Q: The target is flagellar assembly factor FliW: MIILKSERFGELNIDENEIIYFPLGIPGVPFDRFIIKDLIEPVKWLIAIDDTDVAMLIIQPFKYFPDYGFELSDEIVSVLDAKSEEELEIYVSLLKYNDGVAANLKSPFVINKNKKIGVQILLEDDRYSFKEPIKK

The starting nanobody is: QVQLVESGGGLVQAGGSLRLSCAASGFGLINLYMAWFRRAPGKEREFVAAIRSYDGSTFYTDSVKGRFTISRDHAKNTVSLQMNSLRPEDTAVYYCATTAGMDDYRYWGQGTRVTVSA

All structures and binding effects here come from computation rather than measurement.

Numbering sequentially along each chain, what does the nanobody swap Leu29Phe do?

A: Leu29 rests against FliW's Glu71. The mutant ranks lower, so the starting design remains the parent. The ring finds no new partner, and the binder's Phe27 loses contact with target Ala82, suggesting that the bulk disturbs the CDR1 loop.

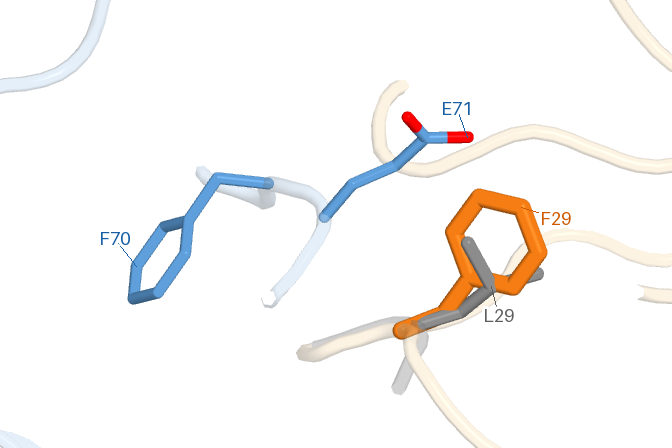
Leu29Phe beside target Phe70 and Glu71, with the old side chain gray, the new one orange and target residues blue. Here and below, any dashes link polar atoms that lie close in one sampled model; only those that persist from model to model count as bonds in the text.

Q: What about Phe27Thr + Ile30Phe + Tyr107His?

A: Phe27 covers FliW's Val77, Ala82, Ser84, Glu85 and Leu88. Ile30 sits among target Phe62, Phe70, Leu72 and Ile90, while Tyr107 hydrogen-bonds to target Glu71. This mutant ranks far lower, with no reliable bound structure. Stripping one hydrophobic contact and crowding another may both hurt.

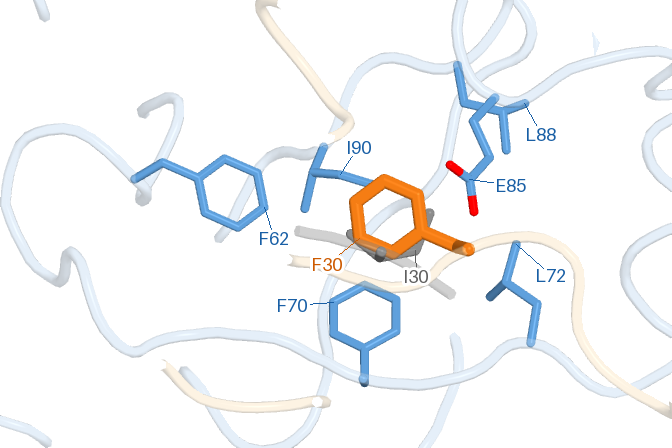
Ile30Phe among target Phe62, Phe70, Leu72 and Ile90.

Q: And Gly28Phe + Asp103Gly + Arg106Lys?

A: Gly28 makes a backbone hydrogen bond with target Leu72. In CDR3, Asp103 and Arg106 form salt bridges with FliW's Arg127 and Glu71, respectively. The trio is predicted to boost binding and becomes the parent. Phe28 keeps the backbone bond and spreads across target Leu72, Val77, Ala82 through Glu85, and Leu88, partly replacing the binder's Phe27. Lys106 preserves its bridge, while Gly103 gives one up. Burying the ring plausibly drives the gain, though no mutant isolates it.

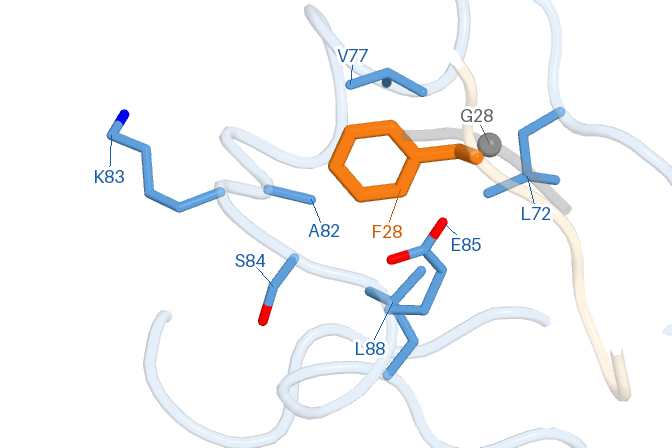
Gly28Phe with target Leu72, Val77, Ala82 and Leu88.

Q: How does Leu32Asn fare?

A: Leu32, in CDR1, has no lasting contact with FliW. The swap comes out ahead in the prediction and is carried forward. Asn32 only grazes target Glu85, so the contacts don't explain the improvement.

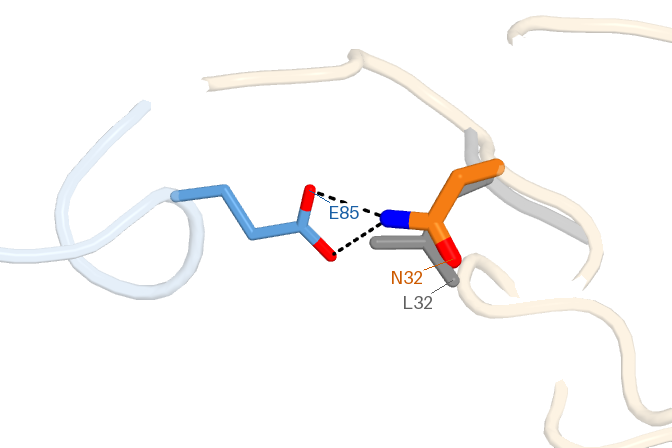
Leu32Asn near target Glu85.

Q: What happens with Leu29Phe + Ile30Leu + Tyr33Arg?

A: Leu29 touches target Glu71, Ile30 occupies its hydrophobic pocket, and Tyr33 brushes target Pro66 and Asp67. Predicted binding falls sharply. Arg33 gains a salt bridge to FliW's Asp67 and Phe29 a backbone bond to its Glu85, but Leu30 trades target Phe62 for Leu88, and framework His74 loses its bond to target Glu86. The new polar links may not make up for an altered pocket fit.

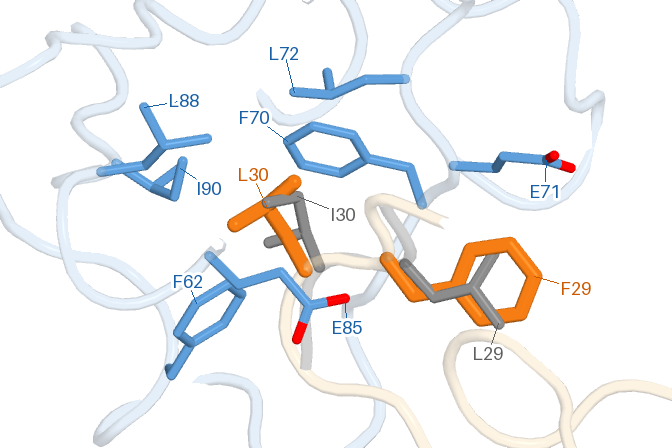
Ile30Leu + Leu29Phe with target Phe62, Phe70, Glu71 and Leu88.

Q: What of Ile30Trp + Ser53Arg + Ala100Asp?

A: Ile30 fills the same pocket, Ser53 in CDR2 has no regular partner, and Ala100 in CDR3 lies against target Gly69 and Phe70. The mutant comes out far behind in the prediction and cannot be placed confidently. Tryptophan may be too large, and aspartate costly to bury.

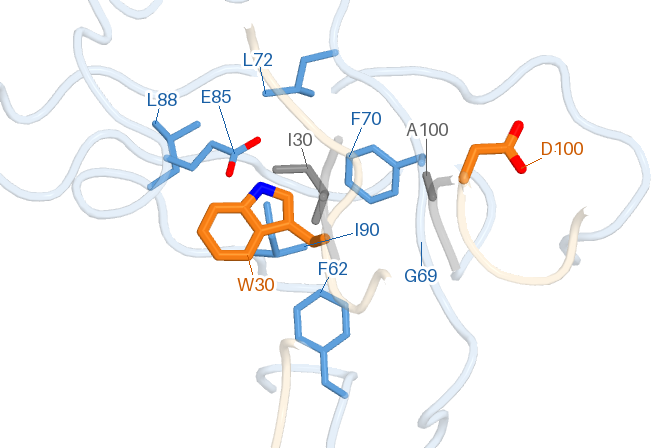
Ile30Trp + Ala100Asp with target Phe62, Gly69, Phe70 and Leu72.

Q: How about Arg52Glu + Tyr54Thr + Tyr107Asn?

A: In this parent, Arg52 skims FliW's Pro66 and Asp67, Tyr54 leans on its Phe62, and Tyr107 bonds to its Glu71. These swaps are predicted to diminish binding greatly, and no dependable complex emerges. Likely liabilities are the loss of two aromatic rings and a negative charge near target Asp67.

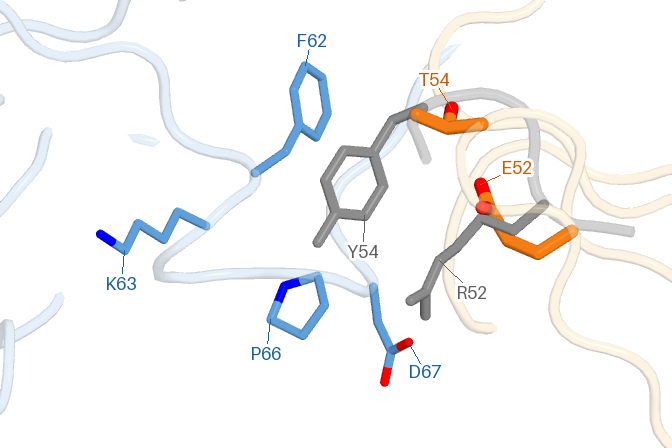
Tyr54Thr + Arg52Glu near target Phe62, Lys63, Pro66 and Asp67.

Q: And Ser53Phe + Tyr54Arg + Tyr107His?

A: Ser53 is unengaged, while the two tyrosines meet target Phe62 and Glu71. This one ranks lower. Phe53 finds no partner, and Arg54 still reaches target Phe62. His107 keeps the hydrogen bond to target Glu71 but loses the packing, and the binder's Lys106 loses its salt bridge. A looser hold on that glutamate may outweigh a new contact between binder Asn31 and target Tyr68.

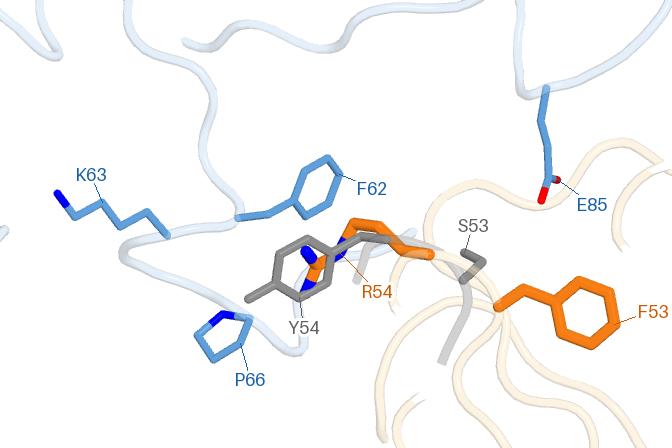
Tyr54Arg + Ser53Phe with target Phe62, Lys63, Pro66 and Glu85.

Q: What does Ala100Arg do alone?

A: Ala100 tucks against target Gly69 and Phe70. The swap is predicted to diminish binding. Arg100 lies against target Glu71 instead. CDR3 gains contacts with FliW's Arg127 and Tyr128 but loses its backbone bond to Asp67 and its salt bridge to Glu71, as though the long side chain displaces the loop.

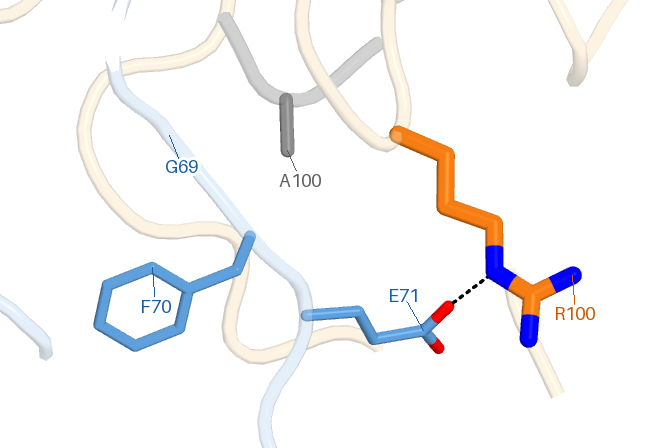
Ala100Arg beside target Gly69, Phe70 and Glu71.

Q: Where does Thr99Ser + Met102Gly + Asp104Pro land?

A: Of these CDR3 residues, only Met102 steadily engages FliW, touching its Asp67 and bonding through the backbone to its Asp67 and Arg127. The mutant ranks higher and becomes the parent. Gly102 retains just the backbone bond to target Asp67, and Ser99 and Pro104 add no contacts. A more suitable loop shape is possible, but the contacts leave the gain unexplained.

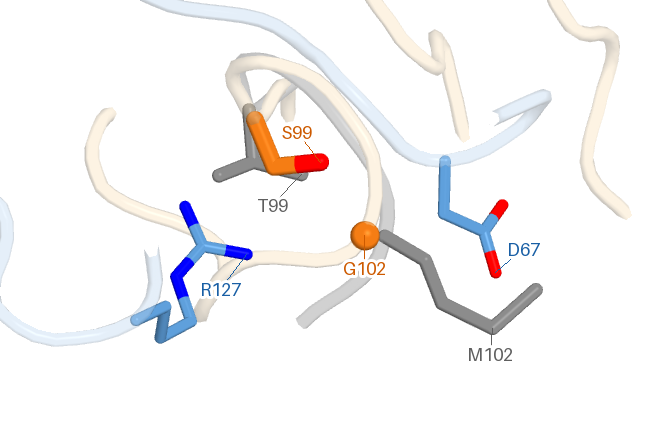
Met102Gly + Thr99Ser with target Asp67 and Arg127.

Q: What about Phe28Tyr + Ile30Val + Tyr33Ala?

A: Phe28 and Ile30 fill their hydrophobic sites, and Tyr33 hydrogen-bonds to target Asp67. The prediction puts this mutant far behind. Tyr28 bonds to the backbone of FliW's Ala82 and Lys83 but leaves its Leu88. Val30 keeps the same partners, Ala33 has none, and the binder's Leu29 loses its backbone bond to target Glu85. Poorer filling and lost bonds could both contribute.

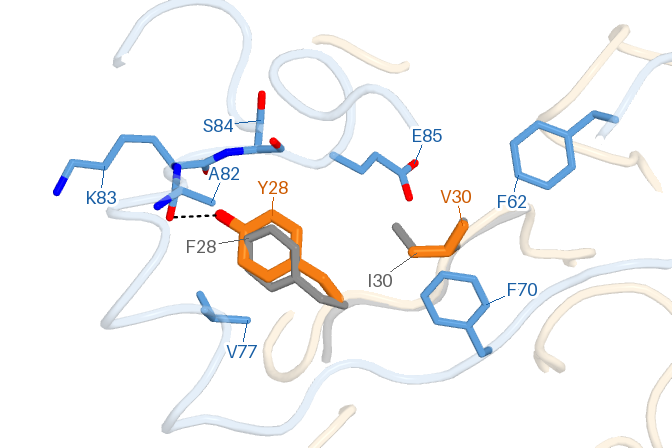
Phe28Tyr + Ile30Val with target Phe62, Phe70, Ala82 and Lys83.

Q: And Leu29Ile + Asn32Tyr + Gly102Tyr?

A: Leu29 contacts FliW's Glu71 and Glu85, Asn32 just reaches that same Glu85, and Gly102 bonds to the backbone of target Asp67. The mutant ranks far below the parent, and its placement is uncertain. Two added rings might crowd the loops, though no single swap can be blamed.

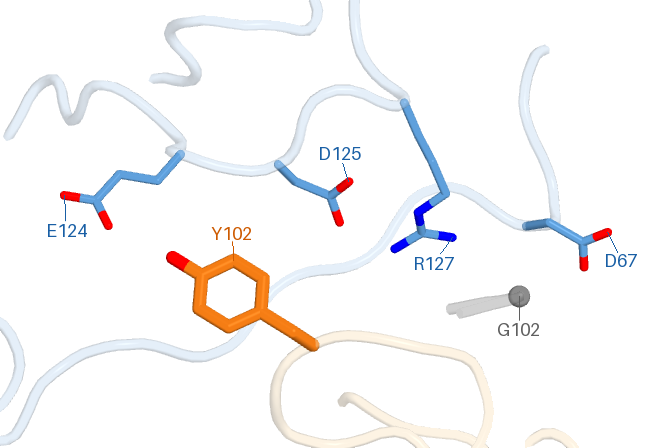
Gly102Tyr, laid onto the parent's pose, near target Asp67, Asp125 and Arg127.

Q: How does Phe28Asp + Asn31Gln + Gly102Ala compare?

A: Phe28 covers the patch around target Val77, Asn31 touches FliW's Phe62 and bonds to its Pro66 and Tyr68 backbone, and Gly102 holds target Asp67. Expected binding drops steeply, with no trustworthy pose. Aspartate probably suits the greasy patch poorly, and glutamine may overshoot asparagine's partners.

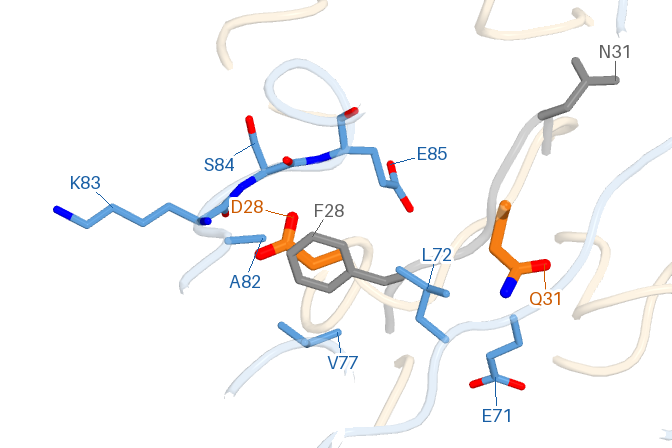
Phe28Asp + Asn31Gln, laid onto the parent's pose, with target Leu72, Val77 and Ala82.

Q: What does Ala100Tyr give?

A: Here Ala100 touches target Phe70. The mutant ranks far lower. Tyr100 spans FliW's Gly69, Phe70 and Glu71, while the binder's Tyr54 loses target Lys63. As with arginine, bulk here seems to disturb the fit elsewhere, even though the residue itself touches more.

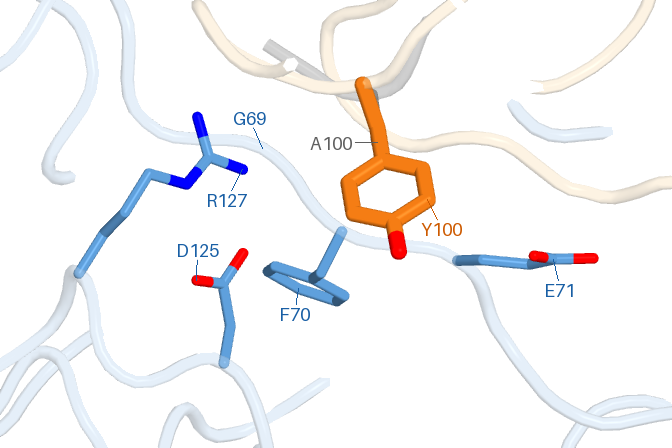
Ala100Tyr beside target Gly69, Phe70 and Glu71.

Q: What about Leu29Phe on the present parent?

A: Leu29 now both touches target Glu71 and bonds through its backbone to target Glu85. Predicted binding is about unchanged, and the parent stays. Phe29 keeps the first contact and loses the bond, and a few contacts slip elsewhere. The same swap ranks lower in the starting design, so its cost appears to depend on context.

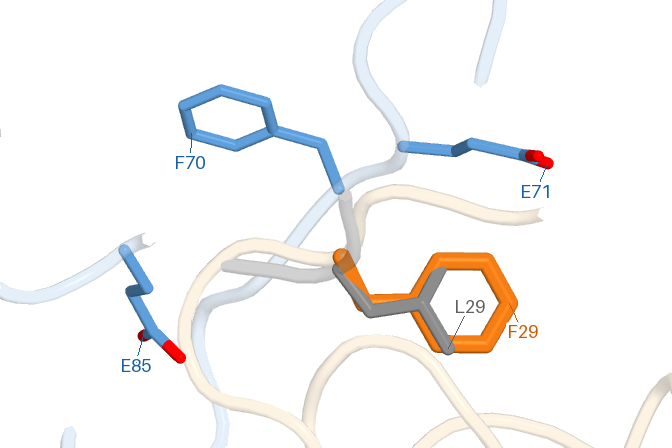
Leu29Phe with target Phe70, Glu71 and Glu85.

Q: And Arg52Tyr + Gly101Leu + Gly102Ala?

A: Arg52 rests on FliW's Pro66 and forms a salt bridge with its Asp67. Gly101 skirts target Asp67 through Gly69, and Gly102 supplies its backbone bond. The combination is predicted to diminish binding severely and yields no convincing complex. Tyrosine cannot replace the charge, and the glycines may be needed for a close approach.

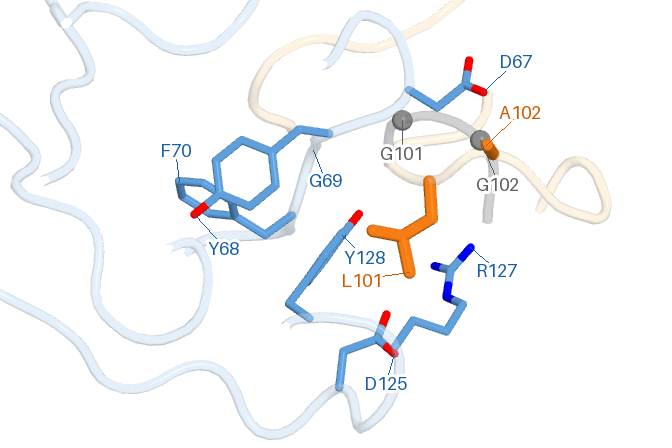
Gly101Leu + Gly102Ala near target Asp67, Tyr68, Gly69 and Arg127.

Q: How does Asn31Met do?

A: Asn31 lies against FliW's Phe62 and hydrogen-bonds to its backbone at Pro66 and Tyr68. The swap comes out far behind in the prediction. Met31 touches target Phe62, Asp67 and Tyr68 but makes neither bond, suggesting that packing cannot substitute for the amide.

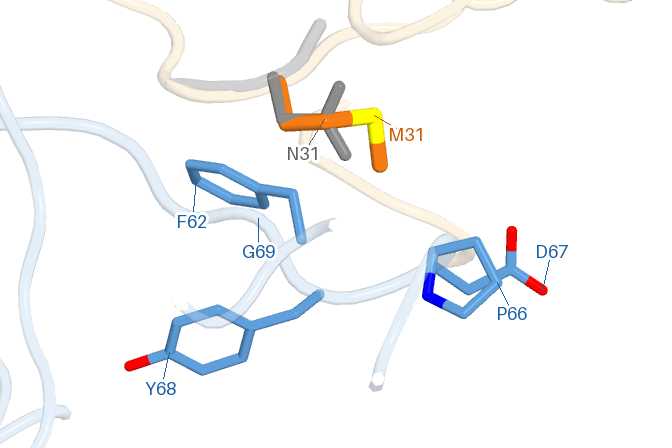
Asn31Met among target Phe62, Pro66, Asp67 and Tyr68.

Q: What of Phe27Asn + Gly103Lys + Tyr107Val?

A: Phe27 now only brushes FliW's Glu71 and Glu85, Gly103 grazes its Arg127, and Tyr107 bonds to and lies against its Glu71. The mutant ranks much lower. Asn27 bonds to target Glu71 and Lys103 meets target Arg127, but Val107 falls out of contact, and the binder's Arg52 and Lys106 lose their salt bridges. Those losses probably dominate.

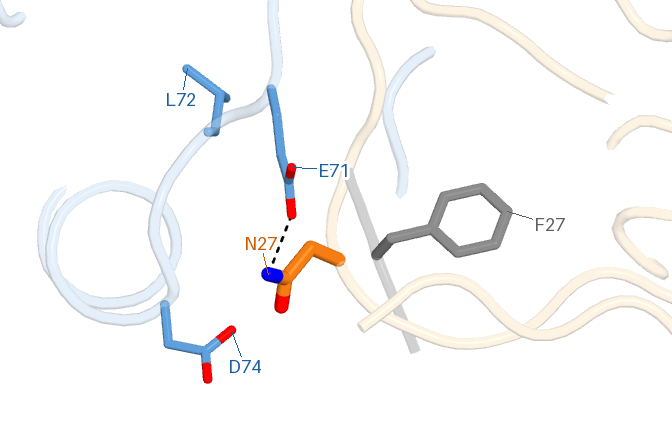
Phe27Asn near target Glu71, Leu72 and Asp74.

Q: Which design is best overall?

A: It carries Gly28Phe + Leu32Asn + Thr99Ser + Met102Gly + Asp103Gly + Asp104Pro + Arg106Lys and ranks far above the start, with a confidently predicted interface.

Its sequence is: QVQLVESGGGLVQAGGSLRLSCAASGFFLINNYMAWFRRAPGKEREFVAAIRSYDGSTFYTDSVKGRFTISRDHAKNTVSLQMNSLRPEDTAVYYCATSAGGGPYKYWGQGTRVTVSA

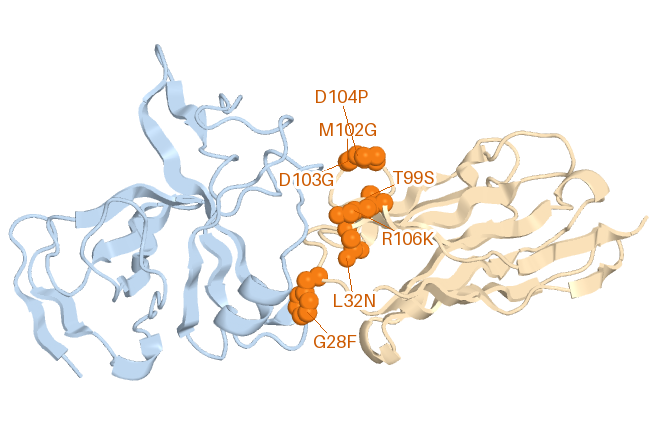
The whole final complex, with FliW pale blue, the nanobody pale orange and side chains that differ from the start as orange spheres.

Q: So what does FliW want from a binder?

A: The predictions favor a CDR1 that pairs hydrophobic packing with bonds to the target's backbone. That means Phe28 on FliW's Leu72, Val77 and Leu88 patch, Ile30 in its Phe62 and Phe70 pocket, and Asn31's short amide reaching its Pro66 and Tyr68. Asparagine is also preferred to leucine at binder position 32.

Around that core, they favor positive charges and tyrosines facing two acids: the binder's Arg52 and Tyr33 at target Asp67, and its Lys106 and Tyr107 at target Glu71. The binder's Tyr54 adds packing against target Phe62 and Lys63, and CDR3 does best with small residues at 100 through 102.

The clearest things to avoid are bulk at binder position 100 and loss of the amide bonds at 31. Combined swaps also argue, less directly, against charge at 28, reshaping Ile30, and replacing Arg52 or Tyr107.